User: A glutamate near the target's C-terminus stands out, with all three of the nanobody's CDRs reaching toward it. The target is a DUF4287 domain-containing protein from Alphaproteobacteria.

Target sequence: MPLDLNYLPGIEKKTGKTTKDFVALAVAKGLGDPTIKPGVRIAWLKQDFGLGHGHAMFMAHAIRDALLEGN

Starting nanobody: QVQLVESGGGLVQAEGSLRLSCLVSGDPDHYLSLGWYRQAPGKQREFVARIGILGKIKYADSVRGRFTISKDNSKKTLYLQMGSLQPEDTAVYYCRLASFIVYWGQGTQVTVSS

A model of the two together, with the target as the first chain:
């Protein structure tokens, strides 16, 4: 799914957290397996950080991609 | 828009050392990984090393123990310290940034003479 990179400033403004922070939090939460379905991380991001659907989808994909790059 | 600028290539004798640099625009807390690839004449571009957003490092088997990848986020610079260089290491070396799309630098030539 093509995502707008401009979402990063909005997510950071709303949450005080960067992509690095969310990747680390996902690993700590036990959501660090890159084969976890995207809906699991999306729901977690919405529930625990109050992200809207677009922001949650964007960051969930960023987390998965970071994990596939060897994080 | 992300830009990557490599430097530090050149001609070096076998068993010599070089350090490559890659200046990266943008915010390092949002890159998914940074890495180095290389391409010798007539060959496909191949993986050399990468460092992920959480700091995990991977090397190609052919360079493990001889090359060291590192980064300095305050200088927005990715490094490749290359030691024990051999003629087989001769290639154009490319900096790569993975985000939602992949960005490549222009490349820097490394030539290792025997």
């Amino acid at each position: 799914m093509p995502l707008d990179l401009n979402y990063l400033p909005g997510i950071e403004k709303k949450t005080g957290k960067t992509t690095k922070d969310f990747v680390a939090l996902a690993v700590a939460k036990g959501l660090g397996d890159p084969t976890i379905k995207p809906g699991v991380r999306i729901a977690w991001l919405k529930q625990d950080f109050g992200l809207g659907h677009g922001h949650a989808m964007f960051m969930a994909h960023a987390i998965r991609d970071a994990l596939l790059e060897g994080n | 828009q992300v830009q990557l600028v490599e430097s530090g290539g050149g001609l070096v004798q076998a068993e010599g050392s070089l350090r490559l640099s890659c200046l990266v625009s943008g915010d390092p807390d949002h890159y998914l990984s940074l890495g180095w690839y290389r391409q010798a004449p007539g060959k496909q571009r191949e993986f050399v090393a990468r460092i992920g957003i959480l700091g995990k490092i991977k090397y190609a088997d052919s360079v493990r123990g001889r090359f060291t990848i590192s980064k300095d986020n305050s200088k927005k610079t990715l490094y490749l310290q290359m030691g024990s260089l051999q003629p087989e290491d001769t290639a154009v070396y490319y900096c790569r940034l993975a985000s939602f799309i992949v960005y490549w630098g222009q490349g820097t030539q490394v030539t290792v003479s025997s």

How does the binder sit?

Model: That glutamate is the target's E69, on a largely helical surface. The binder's R96 forms a salt bridge with it, while CDR2 lies against the target's T19, K20, V23 and A24. Numbering is sequential along each chain, with no antibody scheme. All structures and binding outcomes here are computed predictions, not measurements. Each trial mutates the binder and is compared with the baseline, the best design so far.

User: Is the V102T variant a weaker or stronger partner for the target?

Model: Far weaker, the prediction says. V102 in CDR3 has no lasting contact with the target, yet the variant cannot be placed reliably. The contacts don't explain this.

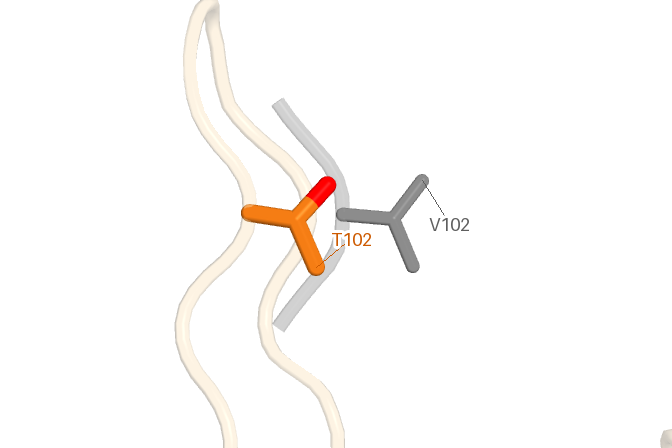
V102T, with the old side chain gray and the new one orange; target residues, blue in these close-ups, are too distant to appear. In every panel, a dashed line is a polar contact in that particular model; a bond that most other predictions lack is treated as absent in the text.

User: Is I53T+L54W+K56L+R96K deleterious to binding?

Model: Yes, severely so in the prediction. In CDR2, I53 rests on the target's T19, K20 and V23, L54 on V23 and A24, and K56 on G70, while CDR3's R96 pairs with E69. No dependable pose remains. Reshaping the hydrophobic pair or altering the salt bridge could be responsible, but the mutations cannot be separated.

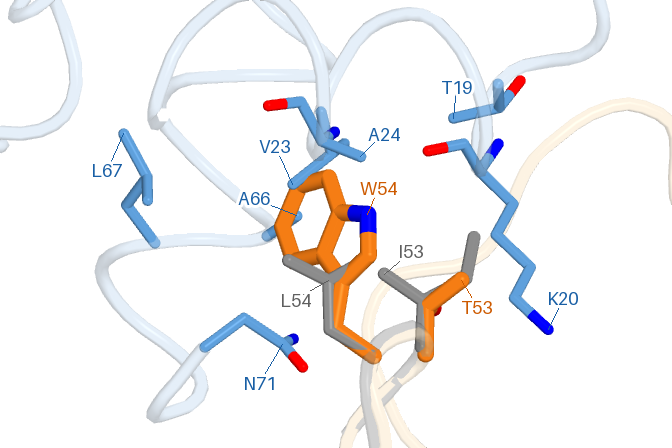
L54W and I53T overlaid on the baseline pose, near the target's T19, K20, V23 and A24.

User: Tell me whether S33G affects how the binder binds.

Model: It seems to: predicted binding weakens sharply. S33 in CDR1 hydrogen-bonds to the target's E69. Glycine has no hydroxyl to offer that carboxylate and makes the loop more flexible, which may be why the pose becomes uncertain.

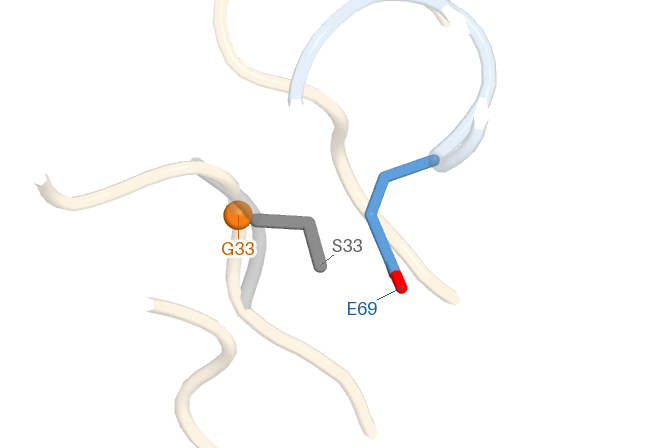
S33G overlaid on the baseline pose, beside the target's E69.

User: Could you say whether D29Y is a favourable change?

Model: No, it is predicted to be very unfavourable. D29 in CDR1 touches the target's T18 and shares a backbone-to-backbone hydrogen bond with K20. The variant has no trustworthy placement, perhaps because a bulky, neutral ring suits the lysine's surroundings less well than a small acid.

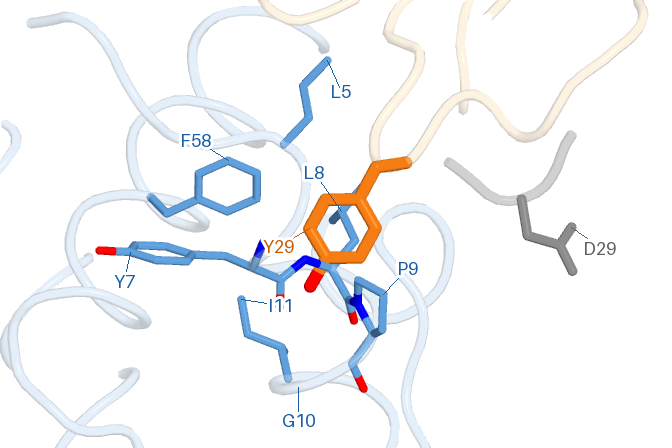
D29Y overlaid on the baseline pose, with target residues including Y7, L8, P9 and F58.

User: How should Y31A rank against the baseline?

Model: Far below it in predicted binding. Y31 makes no persistent target contact, so the interface offers no explanation for the unresolved pose. The ring may support CDR1's shape.

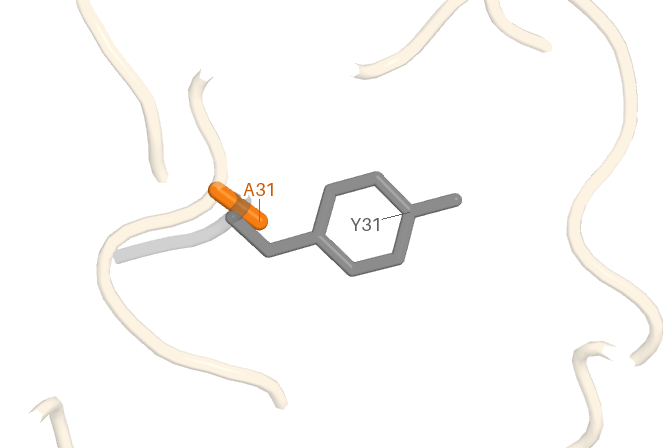
Y31A overlaid on the baseline pose, with no target residue near enough to show.

User: Is it true that H30L would leave binding unaffected?

Model: No, binding is expected to drop steeply. H30 in CDR1 sits against the target's L8, T18 and T19, and hydrogen-bonds to E12 and T19. Leucine's side chain cannot make such bonds, a plausible reason that no clear pose emerges.

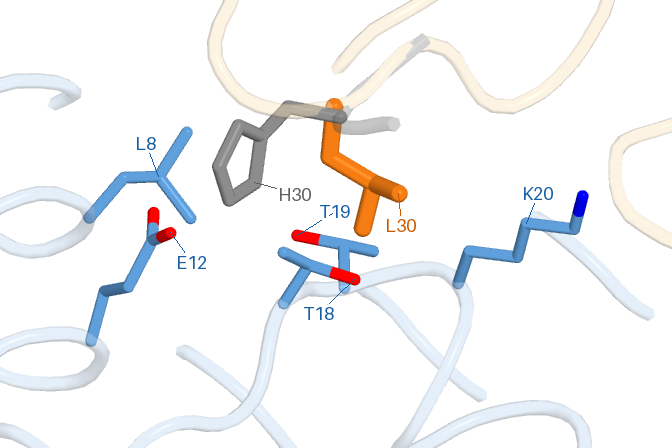
H30L overlaid on the baseline pose, among the target's L8, E12, T18 and T19.

User: Is P28L+L32F+A98R+F100Y a weaker or stronger partner?

Model: Stronger, by the prediction, and it becomes the baseline. In CDR1, F32 keeps the leucine's contacts with the target's D65 and A66 and extends to A62 and E69, though a backbone hydrogen bond to N71 goes. In CDR3, where alanine merely touched E69, R98 forms salt bridges with both D65 and E69. Y100 stays on the target's F58 and adds L3. Position 28 remains out of contact.

Elsewhere, the binder's D29 trades its earlier contacts for a salt bridge with K20, and its D27 no longer sits near the like-charged E12. Its R50 gains a hydrogen bond to N71's backbone, and I53 reaches A66. Better charge pairing and fuller packing probably help, but no single mutation can take the credit.

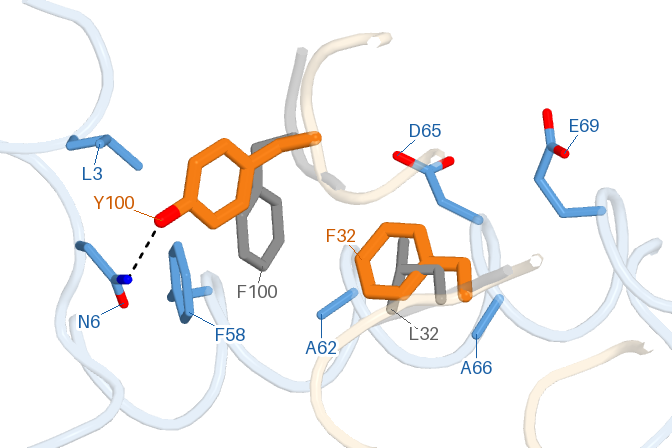
L32F and F100Y with target residues including L3, F58, A62, D65, A66 and E69.

User: Is R50E+I53Y+L54Y+Y103T deleterious?

Model: Yes, heavily, as modelled, and no reliable pose is found. R50 in CDR2 donates hydrogen bonds to the backbone of the target's E69 and N71. Glutamate cannot, and it brings negative charge toward an acidic patch. The tyrosines may also crowd the helix around V23, while CDR3's Y103 has no regular target contact. Any of these changes could contribute.

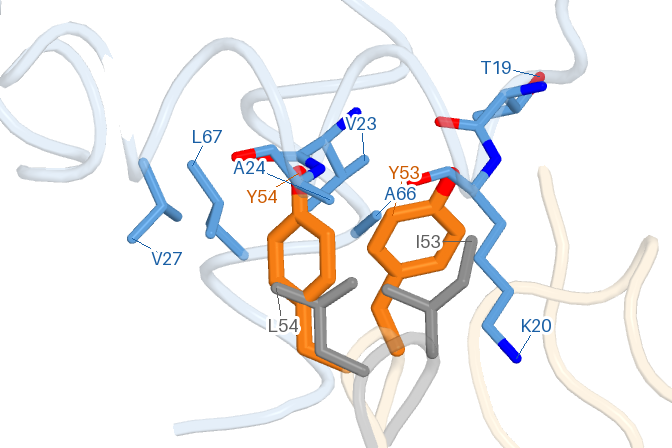
I53Y and L54Y overlaid on the baseline pose, facing the target's K20, V23, A24 and A66.

User: Tell me whether V102T affects binding on this baseline.

Model: It doesn't appear to: predicted binding is about the same, and the mutation is not kept. Neither valine nor threonine engages the target, although a few CDR2-side contacts with N71 and A66 lapse. The earlier collapse therefore seems to depend on the starting design, whose pose may be more fragile.

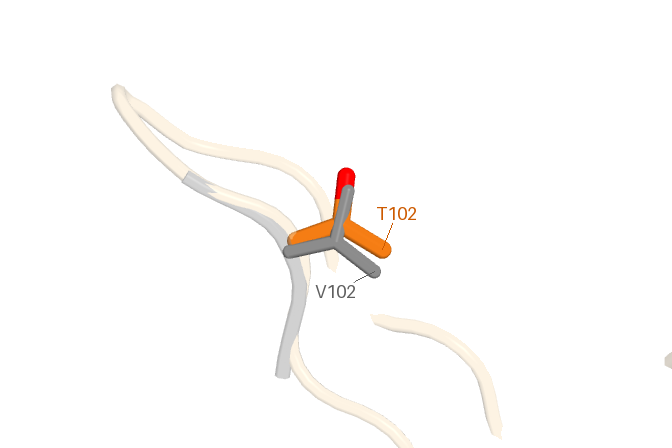
V102T, with no target residue within drawing distance.

User: Could you say whether Y100I is favourable?

Model: Yes, it is predicted to be favourable, and it joins the baseline. Isoleucine keeps the contact with the target's F58 and exchanges L3 for L8. The binder's F32 also reaches L8 and T19. A compact aliphatic side chain may fit this hydrophobic spot better than tyrosine, letting the neighbouring loop settle closer.

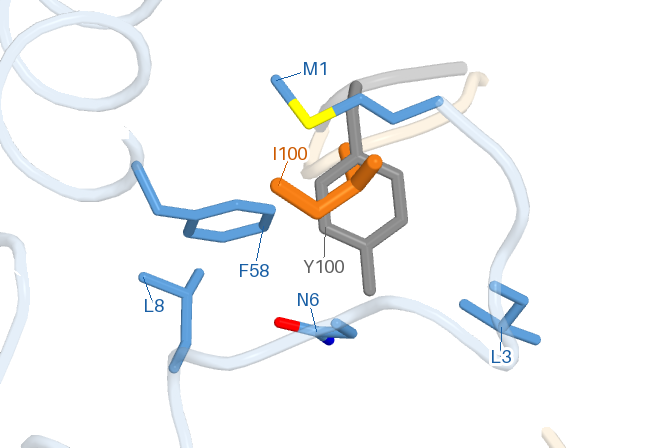
Y100I near the target's L3, L8 and F58.

User: How should D29W+R50S+I53F+L54Y rank?

Model: Far below the baseline, with an uncertain predicted pose. Tryptophan cannot keep D29's salt bridge with the target's K20, and serine is probably too short for R50's bonds to the E69 and N71 backbone. Aromatic rings also replace the aliphatic pair on V23. Their separate costs are unknown.

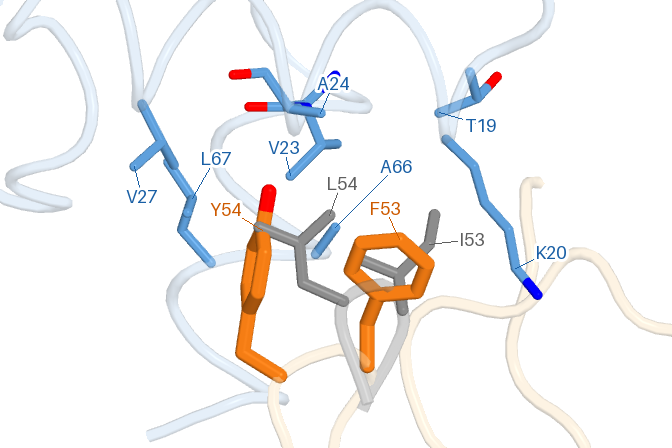
L54Y and I53F beside the target's T19, K20, V23 and A24.

User: Is it true that R50K would leave binding unaffected?

Model: No, predicted binding drops. Lysine keeps the hydrogen bond to the backbone of the target's E69, but loses the one to N71 and the packing against E69. The binder's F32 also slips off L8. Since the charge is unchanged, arginine's advantage probably lies in its broad guanidinium group, which can bridge several backbone oxygens.

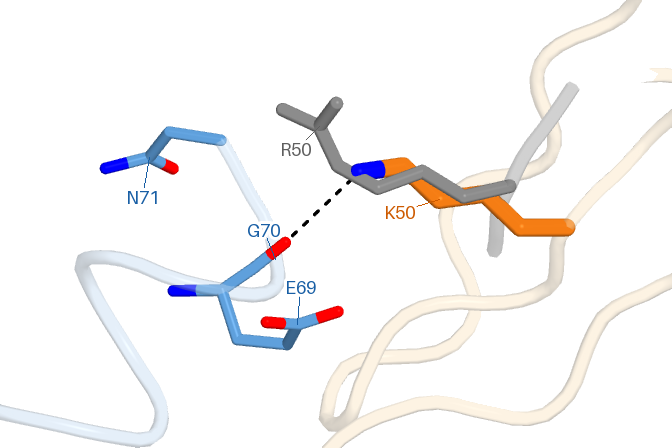
R50K next to the target's E69, G70 and N71.

User: Is the G52W variant a weaker or stronger partner?

Model: Stronger, it appears from the prediction, so G52W is carried forward. Glycine in CDR2 only grazes the target's G70. Tryptophan lies against L67, E69 and G70 and hydrogen-bonds to A66's backbone, while the binder's K56 gains a bond to G70's backbone. The indole seems to fill vacant space at the helix end, outweighing lost packing between the binder's F32, R50 and I53 and the target's L8, E69 and A66, respectively.

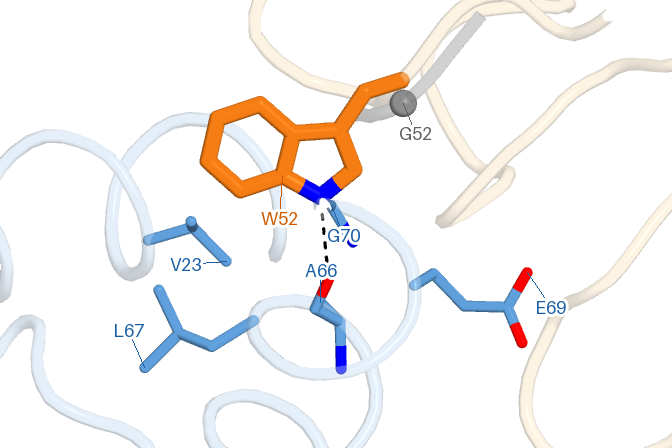
G52W among the target's V23, A66, L67, E69 and G70.

User: Is L34S deleterious?

Model: No, it is computed to be about neutral, and the baseline stays. Neither side chain at this CDR1 position holds a target contact, and the interface is unchanged.

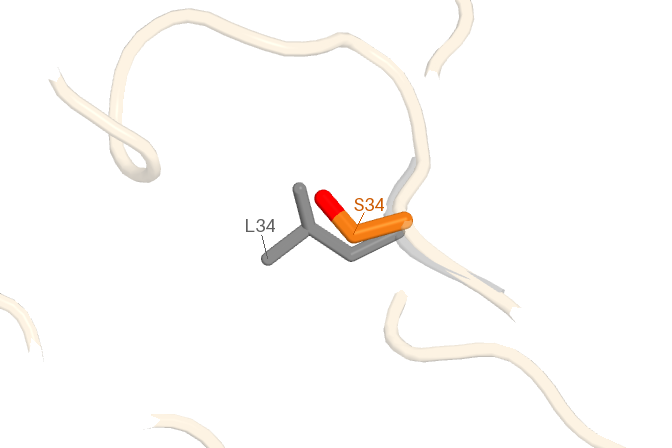
L34S, with no target residue close enough to include.

User: Tell me whether Y103P affects binding.

Model: It seems to: modelled binding weakens greatly, and the pose is no longer dependable. Y103 has no sustained target contact, so the cause may be indirect. Proline restricts the backbone and could distort the base of CDR3.

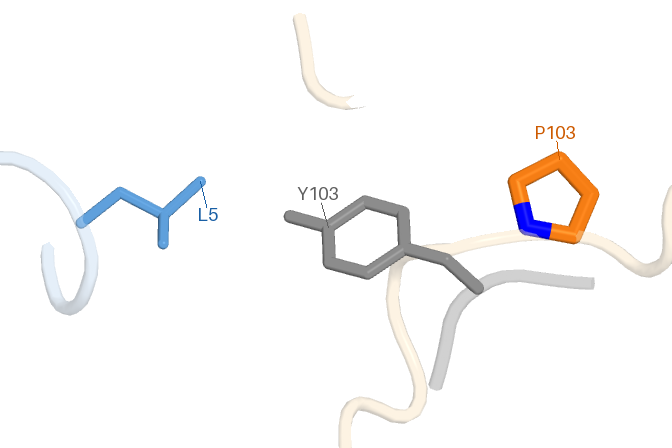
Y103P overlaid on the baseline pose, near the target's L5.

User: Could you say whether F32Q+R50Y+I53F+R98E is favourable?

Model: No, it is predicted to be strongly unfavourable, with no convincing pose. R98E puts an acid where arginine pairs with the target's D65 and E69, so repulsion is likely. But F32's broad packing around A62 and A66, R50's backbone bonds and I53's fit against T19 and K20 are all at stake too, so the blame cannot be assigned.

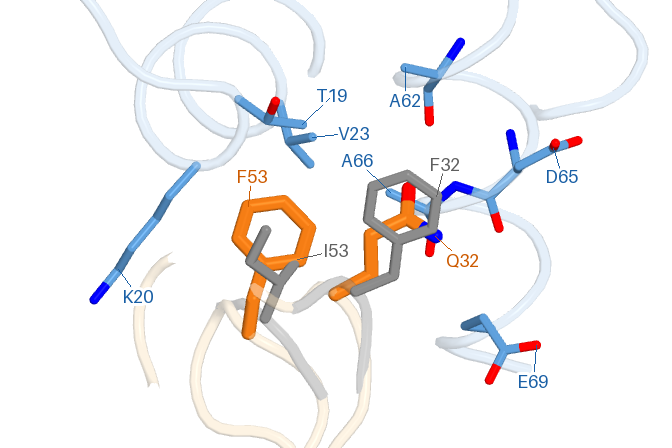
F32Q and I53F overlaid on the baseline pose, with the target's T19, K20, A62, D65, A66 and E69.

User: How should L54I rank against the baseline?

Model: Far below it in predicted binding. Isoleucine still touches the target's V23 and A24 and even adds K20, so the contacts don't account for the loss. Branching closer to the backbone may strain the CDR2 turn.

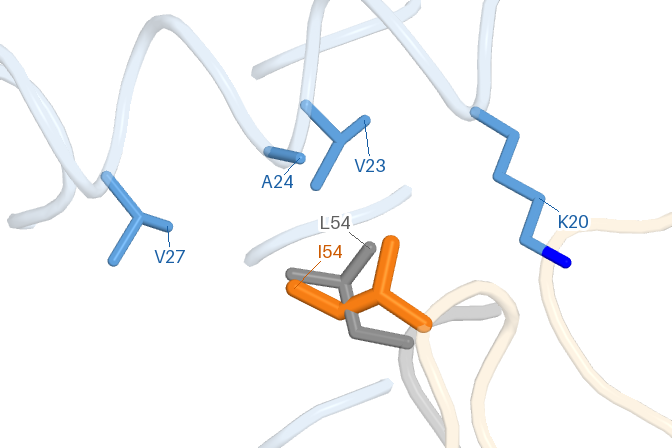
L54I against the target's K20, V23, A24 and V27.

User: Which design is best overall?

Model: The one carrying P28L+L32F+G52W+A98R+F100I, with position 100 changed by way of tyrosine. Its predicted binding is far better than the start's, and its interface is modelled with confidence.

Final nanobody: QVQLVESGGGLVQAEGSLRLSCLVSGDLDHYFSLGWYRQAPGKQREFVARIWILGKIKYADSVRGRFTISKDNSKKTLYLQMGSLQPEDTAVYYCRLRSIIVYWGQGTQVTVSS

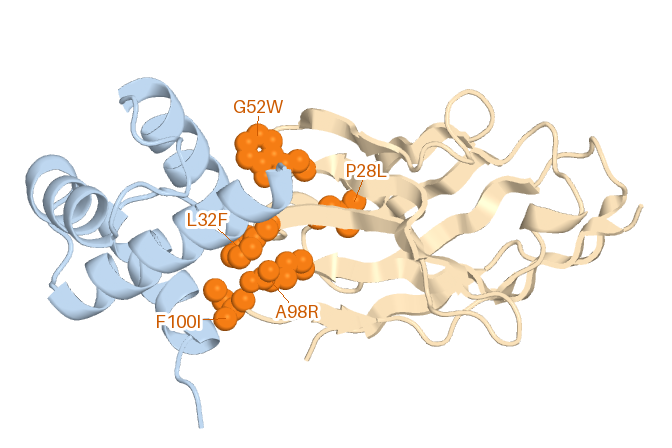
The final complex, with the target pale blue, the binder pale orange and side chains that differ from the start as orange spheres.

User: What does this target want from a binder?

Model: The predictions favor positive charge and hydrogen-bond donors around the target's D65 and E69: arginines at binder positions 96 and 98, and serine at 33. They favor arginine over lysine at 50 for the backbone of the target's tail, and an acid at 29 opposite K20.

Around these polar contacts, they favor fitted hydrophobic side chains: tryptophan at 52 by the target's L67 and G70, phenylalanine at 32 over A62 and A66, isoleucine at 100 on F58, and the I53 and L54 pair along the helix from T19 to A24. Support for positions 32, 53, 96 and 98 comes only from contacts and combined mutations.

They argue against isoleucine at 54, proline at 103 and, on the starting design, losing H30 or Y31. Acids facing the target's acidic patch and aromatics at 53 or 54 also look risky, though these appear only in combinations.